The target is the phage replisome organizer protein from *Lactococcus lactis*, possibly one domain of it.

Target sequence: MRGDKRREEERREDKKREEETENLFDNYFQIFSEFTKGIKPQPRIDAMHEFAELSPEQRSEAITGAKNYILWYQNSGNDIKFSKNAAVFLKDMIFIDYQEIPEEQSGYDPELGF
Starting nanobody: QVQLQESGGGLVQAGGSLRLSCAASGRISSVLNMGWYRQAPGKERELVATITSDGSTNYADSVRGRFTIARDNAKNTVYLQMNSLNPEDTAVYYCNAFVVLSDDLDLEIYWGQGTQVTVSS

Every structure and every effect described here is computed by a structure prediction model, and no experiment has confirmed any of it.

The first candidate carries the edit L107G, made on the starting nanobody, which serves as the first parent. Numbering simply counts along each chain. L107 lies in CDR3, the longest binding loop, where its side chain rests against the target's K67, L71 and I101 while its backbone hydrogen-bonds to K67. Probably, L107G leaves the binder binding the target much less tightly, so the parent stays as it is. The model no longer settles on a trustworthy placement for the complex, and no new contacts can be read from it. The likely reason is the loss of the whole greasy side chain, since glycine has nothing to put against L71 and I101.

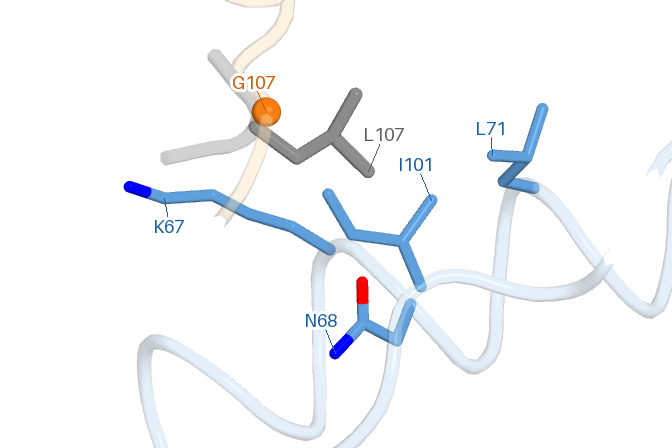
L107G in close-up, laid onto the parent's pose, with the old side chain gray, the new one orange and the target's K67, N68, L71 and I101 blue. These views use one predicted model apiece and draw its polar contacts as dashes; only those that persist from model to model count as bonds in the text.

The next candidate is N33I. N33 sits in CDR1, where it lies against the target's L71 and hydrogen-bonds to Q74 and N75. Introducing N33I into the binder is predicted to lower its affinity for the target by a wide margin, and the edit is dropped. Again the predicted complex is too uncertain to yield contacts. Isoleucine is greasy and cannot hydrogen-bond through its side chain, so it probably leaves the polar pair Q74 and N75 without a partner.

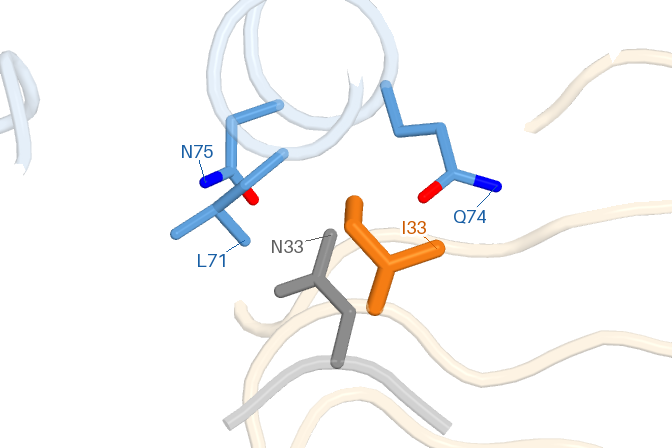
N33I in close-up, with the target's L71, Q74 and N75.

One position earlier in CDR1, the edit is L32V. In the parent, L32 makes its contact with the target's E104, resting against that side chain. L32V leaves the predicted hold of the binder on the target tighter than the running best, a plain gain, and the edit is carried forward. V32 still touches E104 and now also rests against the target's L71. Valine is shorter than leucine but just as greasy, and the added contact with another greasy side chain may account for the improvement.

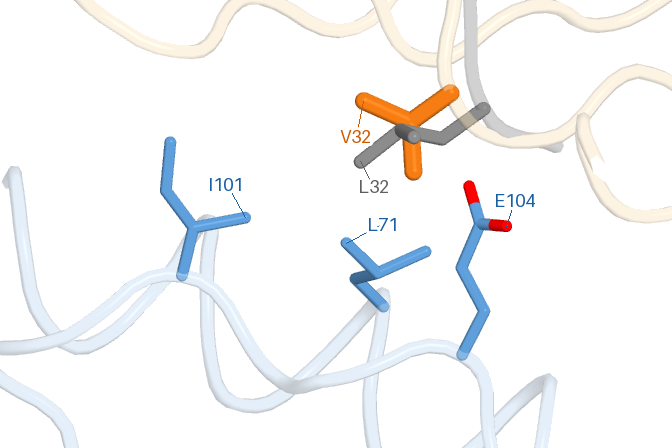
L32V in close-up, with the target's L71, I101 and E104.

With V32 in the parent, the next edit is S56H, in CDR2. S56 has no lasting contact with the target. Probably, S56H leaves the binder binding the target far less tightly, and the parent keeps its serine. The model loses confidence in how the two proteins fit together. Since S56 touches nothing in the parent, the contacts offer no explanation; histidine is much larger than serine, but where that bulk would do harm is not visible.

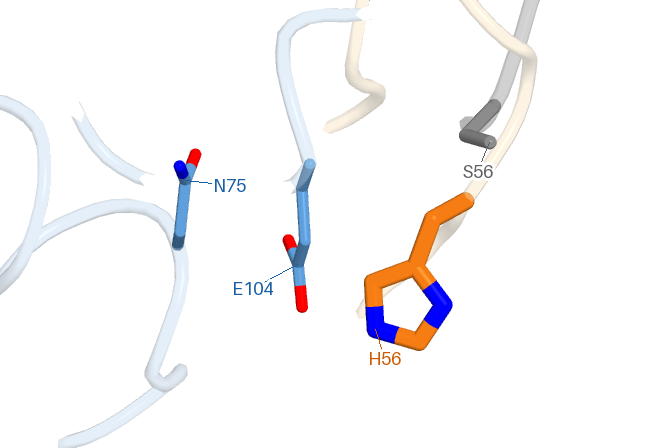
S56H in close-up, with the target's N75 and E104.

The following candidate returns to CDR3 with L107R. In the current parent, L107 keeps its backbone hydrogen bond to the target's K67 and rests against K67, N68, L71 and I101. Introducing L107R into the binder sharply lowers its predicted affinity for the target, so L107 remains. No dependable arrangement of the complex emerges. Arginine brings a positive charge to a spot beside the positively charged K67 and takes away the greasy side chain that suited L71 and I101, which probably hurts on both counts.

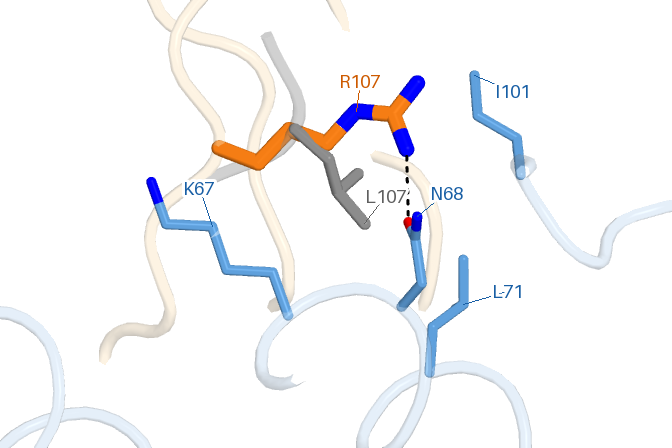
L107R in close-up, with the target's K67, N68, L71 and I101.

Next comes F98A, also in CDR3. F98 lays its aromatic ring against the target's I70, L71 and Q74. F98A leaves the predicted hold of the binder on the target much looser than the running best, and the parent is unchanged. The modelled interface loses its definition, so there are no new contacts to compare. Alanine keeps only a stub of the side chain, and the likely cost is the broad surface that the ring offers to I70 and L71.

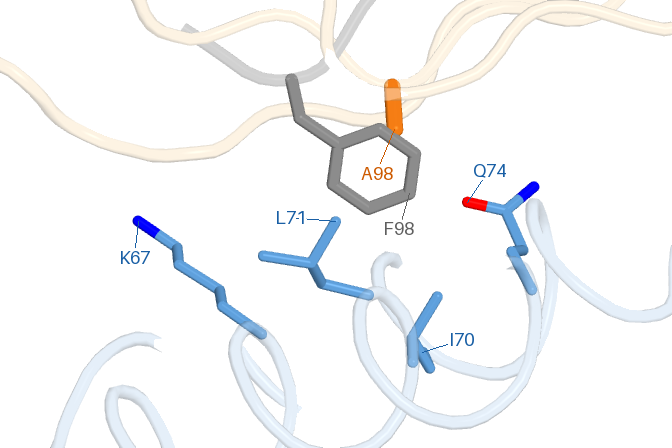
F98A in close-up, with the target's K67, I70, L71 and Q74.

The edit after that is V100I, two positions further along CDR3. V100 comes only marginally close to the target's I101. Probably, V100I leaves the binder binding the target far less tightly, and the edit is not kept. Here the new contacts can be read: I100 does rest against I101, and the binder's R45 gains a salt bridge with the target's E34. But the whole pose shifts, and S53 loses its hydrogen bonds to E104. D54 also moves out of reach of E104, which removes a repulsion between like charges. Isoleucine's extra bulk may be what displaces the binder, with the local gain failing to repay the losses elsewhere.

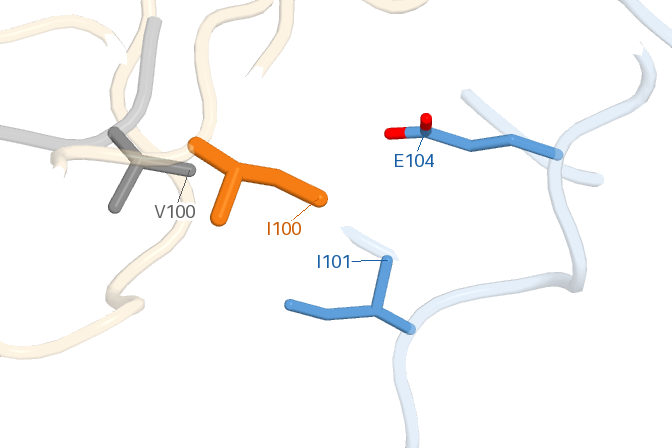
V100I in close-up, with the target's I101 and E104.

F98E follows, on the same parent. F98 still has its ring against the target's I70, L71 and Q74. Introducing F98E into the binder is expected to lower its affinity for the target severely, so phenylalanine stays. The prediction gives no reliable pose. Glutamate puts a negative charge where the ring met two greasy residues, and neither I70 nor L71 can offer that charge anything in return.

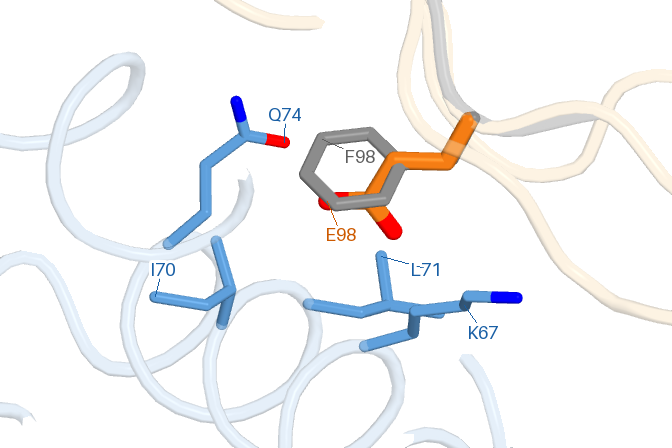
F98E in close-up, laid onto the parent's pose, with the target's K67, I70, L71 and Q74.

The same position is edited again as F98V, replacing the ring that covers I70, L71 and Q74 with a smaller greasy side chain. F98V leaves the predicted hold of the binder on the target much looser than the parent's, and it goes no further. Once more the complex cannot be placed with confidence. Valine is greasy enough for I70 and L71, so greasiness alone does not seem to satisfy this site; the missing size and aromatic surface are the probable cause.

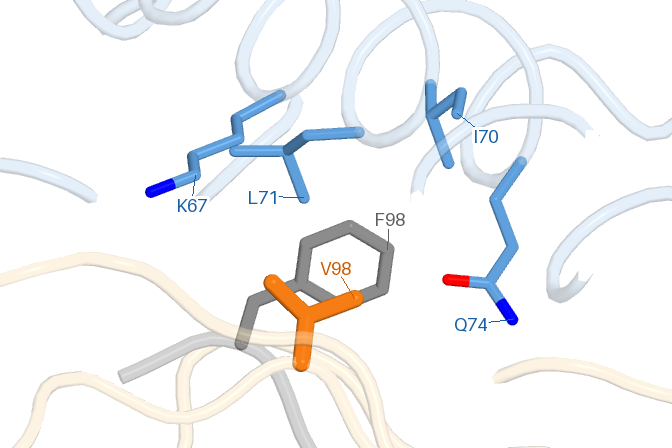
F98V in close-up, with the target's K67, I70, L71 and Q74.

The next candidate goes back to CDR1 with N33S. N33 touches the target's L71 and hydrogen-bonds to Q74 and N75. Probably, N33S leaves the binder binding the target more tightly, again a plain gain, and S33 joins V32 in the parent. S33 keeps only the hydrogen bond to N75. Around it, the binder's Y37 now rests against Q74, and the side chain of N58 hydrogen-bonds to the backbone of N75. In exchange, V32 and S53 lose their contacts with E104, and R45 loses a hydrogen bond to the backbone of E34. A small side chain that can still hydrogen-bond probably lets the neighboring residues settle closer to Q74 and N75.

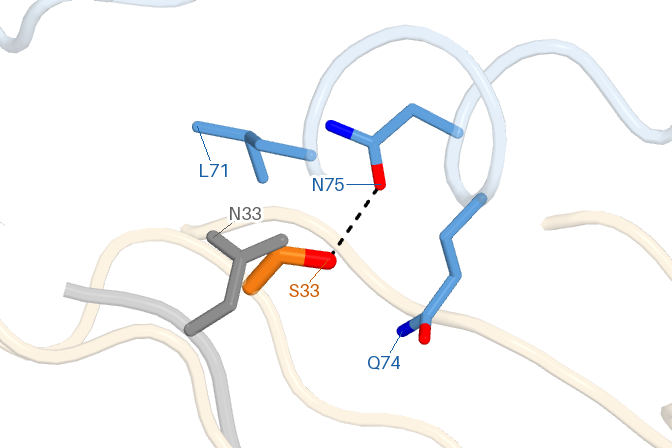
N33S in close-up, with the target's L71, Q74 and N75.

S56H is now tried on this new parent. As before, S56 has no lasting contact with the target. Introducing S56H into the binder keeps its predicted affinity for the target about where it was, and the parent is retained. H56 makes no lasting contact either, which agrees with the flat result. The two parents that received this edit differ only at position 33, so the effect of H56 appears to depend on its surroundings, though the contacts do not show how.

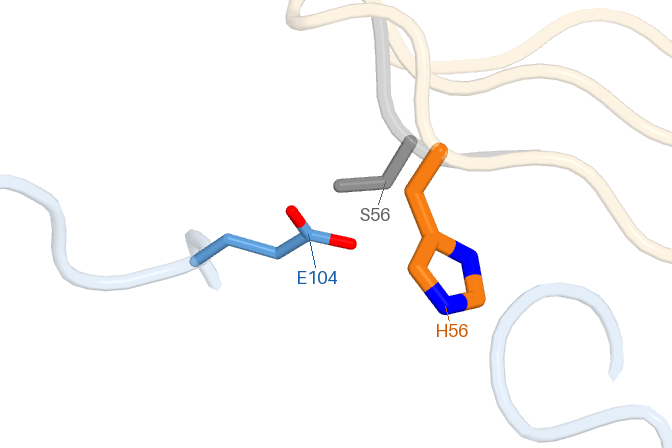
S56H in close-up on the parent carrying S33, with the target's E104.

Another CDR2 edit, T52S, comes next. T52 only grazes the target's N75. T52S leaves the predicted hold of the binder on the target much as it was versus the running best, and T52 stays. S52 rests against E104, and S33 picks up a hydrogen bond to Q74. Threonine and serine are both small and carry a hydroxyl group, so a small effect is reasonable, and the extra contacts do not add up to a predicted gain.

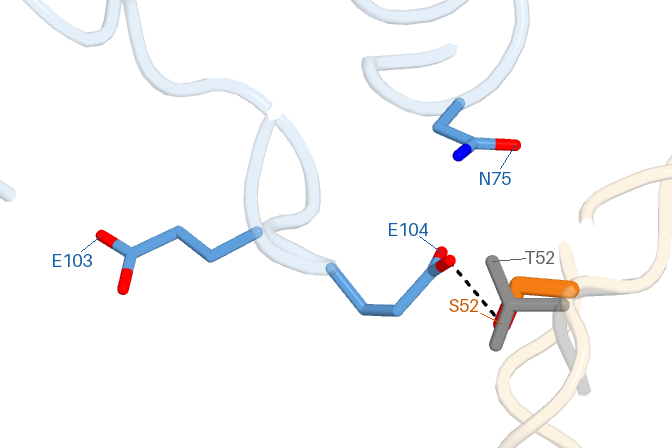
T52S in close-up, with the target's N75, E103 and E104.

F98L is the next candidate, at the CDR3 position whose ring covers the target's I70, L71 and Q74. Probably, F98L leaves the binder binding the target far less tightly, and F98 is kept. The model finds no pose it can stand behind. Leucine is greasy and fairly large but has no ring, which suggests that the flat aromatic surface itself matters here.

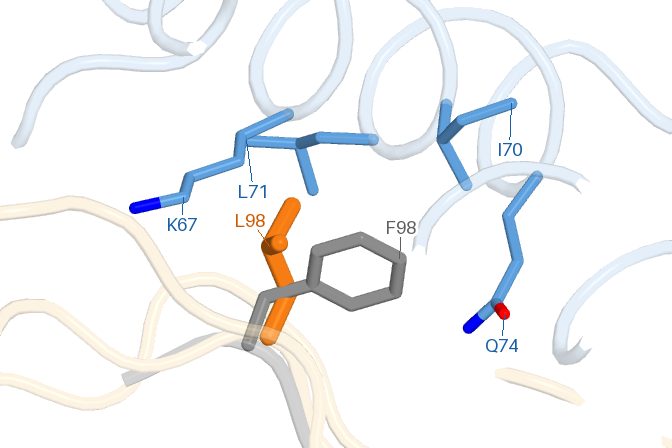
F98L in close-up, laid onto the parent's pose, with the target's K67, I70, L71 and Q74.

L105G tests another leucine in CDR3, one that has no lasting contact with the target. Introducing L105G into the binder roughly keeps its predicted affinity for the target, and the parent does not change. G105 touches nothing on the target either. The side chain that disappears was probably not contributing to the interface.

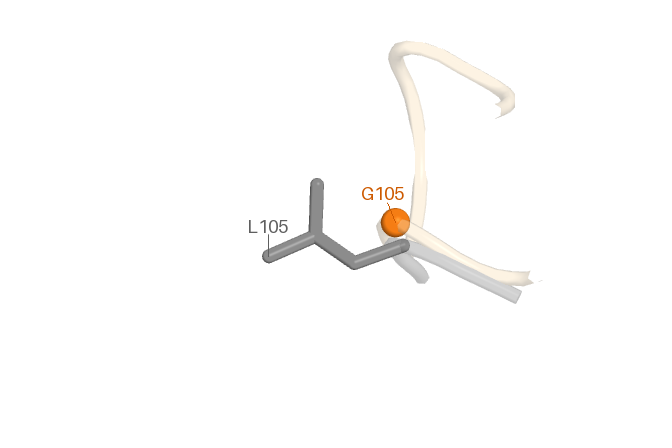
L105G in close-up, where no target residue lies close enough to be drawn.

L107Y follows, two positions along. L107 hydrogen-bonds through its backbone to the target's K67 and lies against K67, N68, L71 and I101. L107Y leaves the predicted hold of the binder on the target much looser than the running best, so leucine stays. Yet Y107 retains every one of those contacts and adds side-chain hydrogen bonds to N68 and to the backbone of K67 and N68. The contacts therefore do not explain the loss; tyrosine's larger, more polar side chain may fit poorly in a way they do not capture.

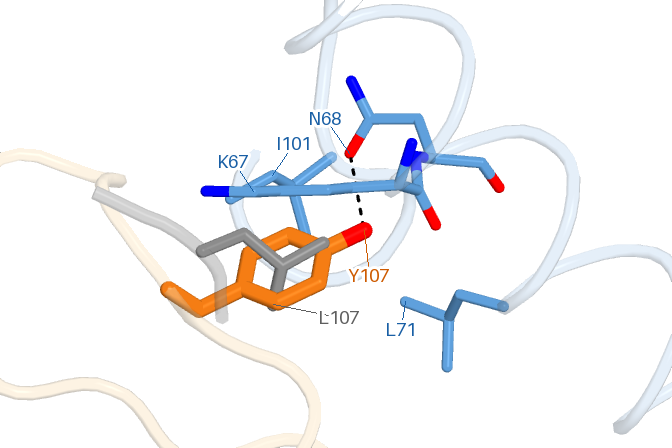
L107Y in close-up, with the target's K67, N68, L71 and I101.

The last candidate is D54G, in CDR2. D54 has no lasting contact with the target in this parent. Probably, D54G leaves the binder binding the target about as tightly as before, and it is not carried forward. The backbone of G54 hydrogen-bonds to E104, and the side chain of R45 gains hydrogen bonds to the backbone of E34, F35 and K37. Glycine also removes a negative charge from the neighborhood of the negatively charged E104, but none of this brings a predicted gain.

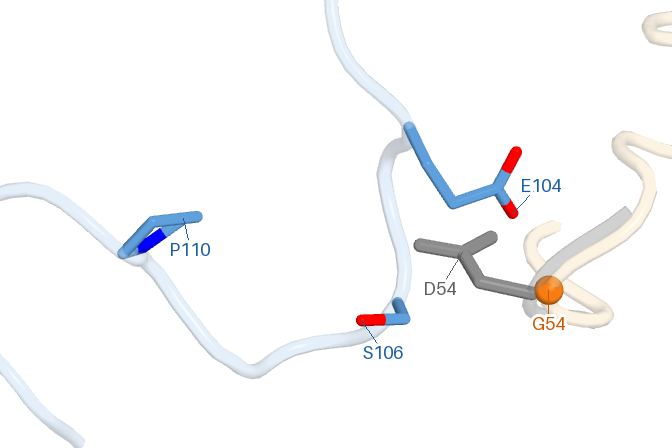
D54G in close-up, with the target's E104, S106 and P110.

The best design is therefore the starting nanobody with two edits, L32V and N33S, and its predicted binding is far better than at the start.

Final design: QVQLQESGGGLVQAGGSLRLSCAASGRISSVVSMGWYRQAPGKERELVATITSDGSTNYADSVRGRFTIARDNAKNTVYLQMNSLNPEDTAVYYCNAFVVLSDDLDLEIYWGQGTQVTVSS

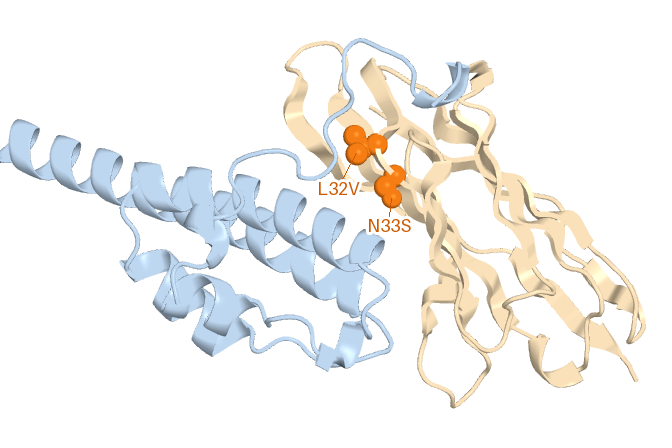
The whole final complex, with the target pale blue, the binder pale orange, and the side chains at V32 and S33 shown as orange spheres.

What this target seems to want is a close match to the helical stretch from K67 to N75. The predictions favor phenylalanine at 98, against I70, L71 and Q74: alanine, valine, leucine and glutamate all fail there, so neither greasiness nor moderate size replaces the ring. They favor leucine at 107, against K67, N68, L71 and I101. Removing that side chain, charging it or enlarging it to tyrosine all cost heavily, and the tyrosine result warns that a longer list of contacts does not guarantee tighter predicted binding.

In CDR1, the predictions favor a compact greasy residue at 32, near L71, and a small polar one at 33 that can hydrogen-bond to N75; a greasy isoleucine at 33 is best avoided. At 100, valine is preferred to the bulkier isoleucine. Positions 52, 54 and 105 tolerate the single edit tried at each, while 56 accepts histidine only in the parent that carries S33. The final model also shows E108 in a salt bridge with K67 and W111 against E34 and F35, but neither was varied, so their importance remains an open question.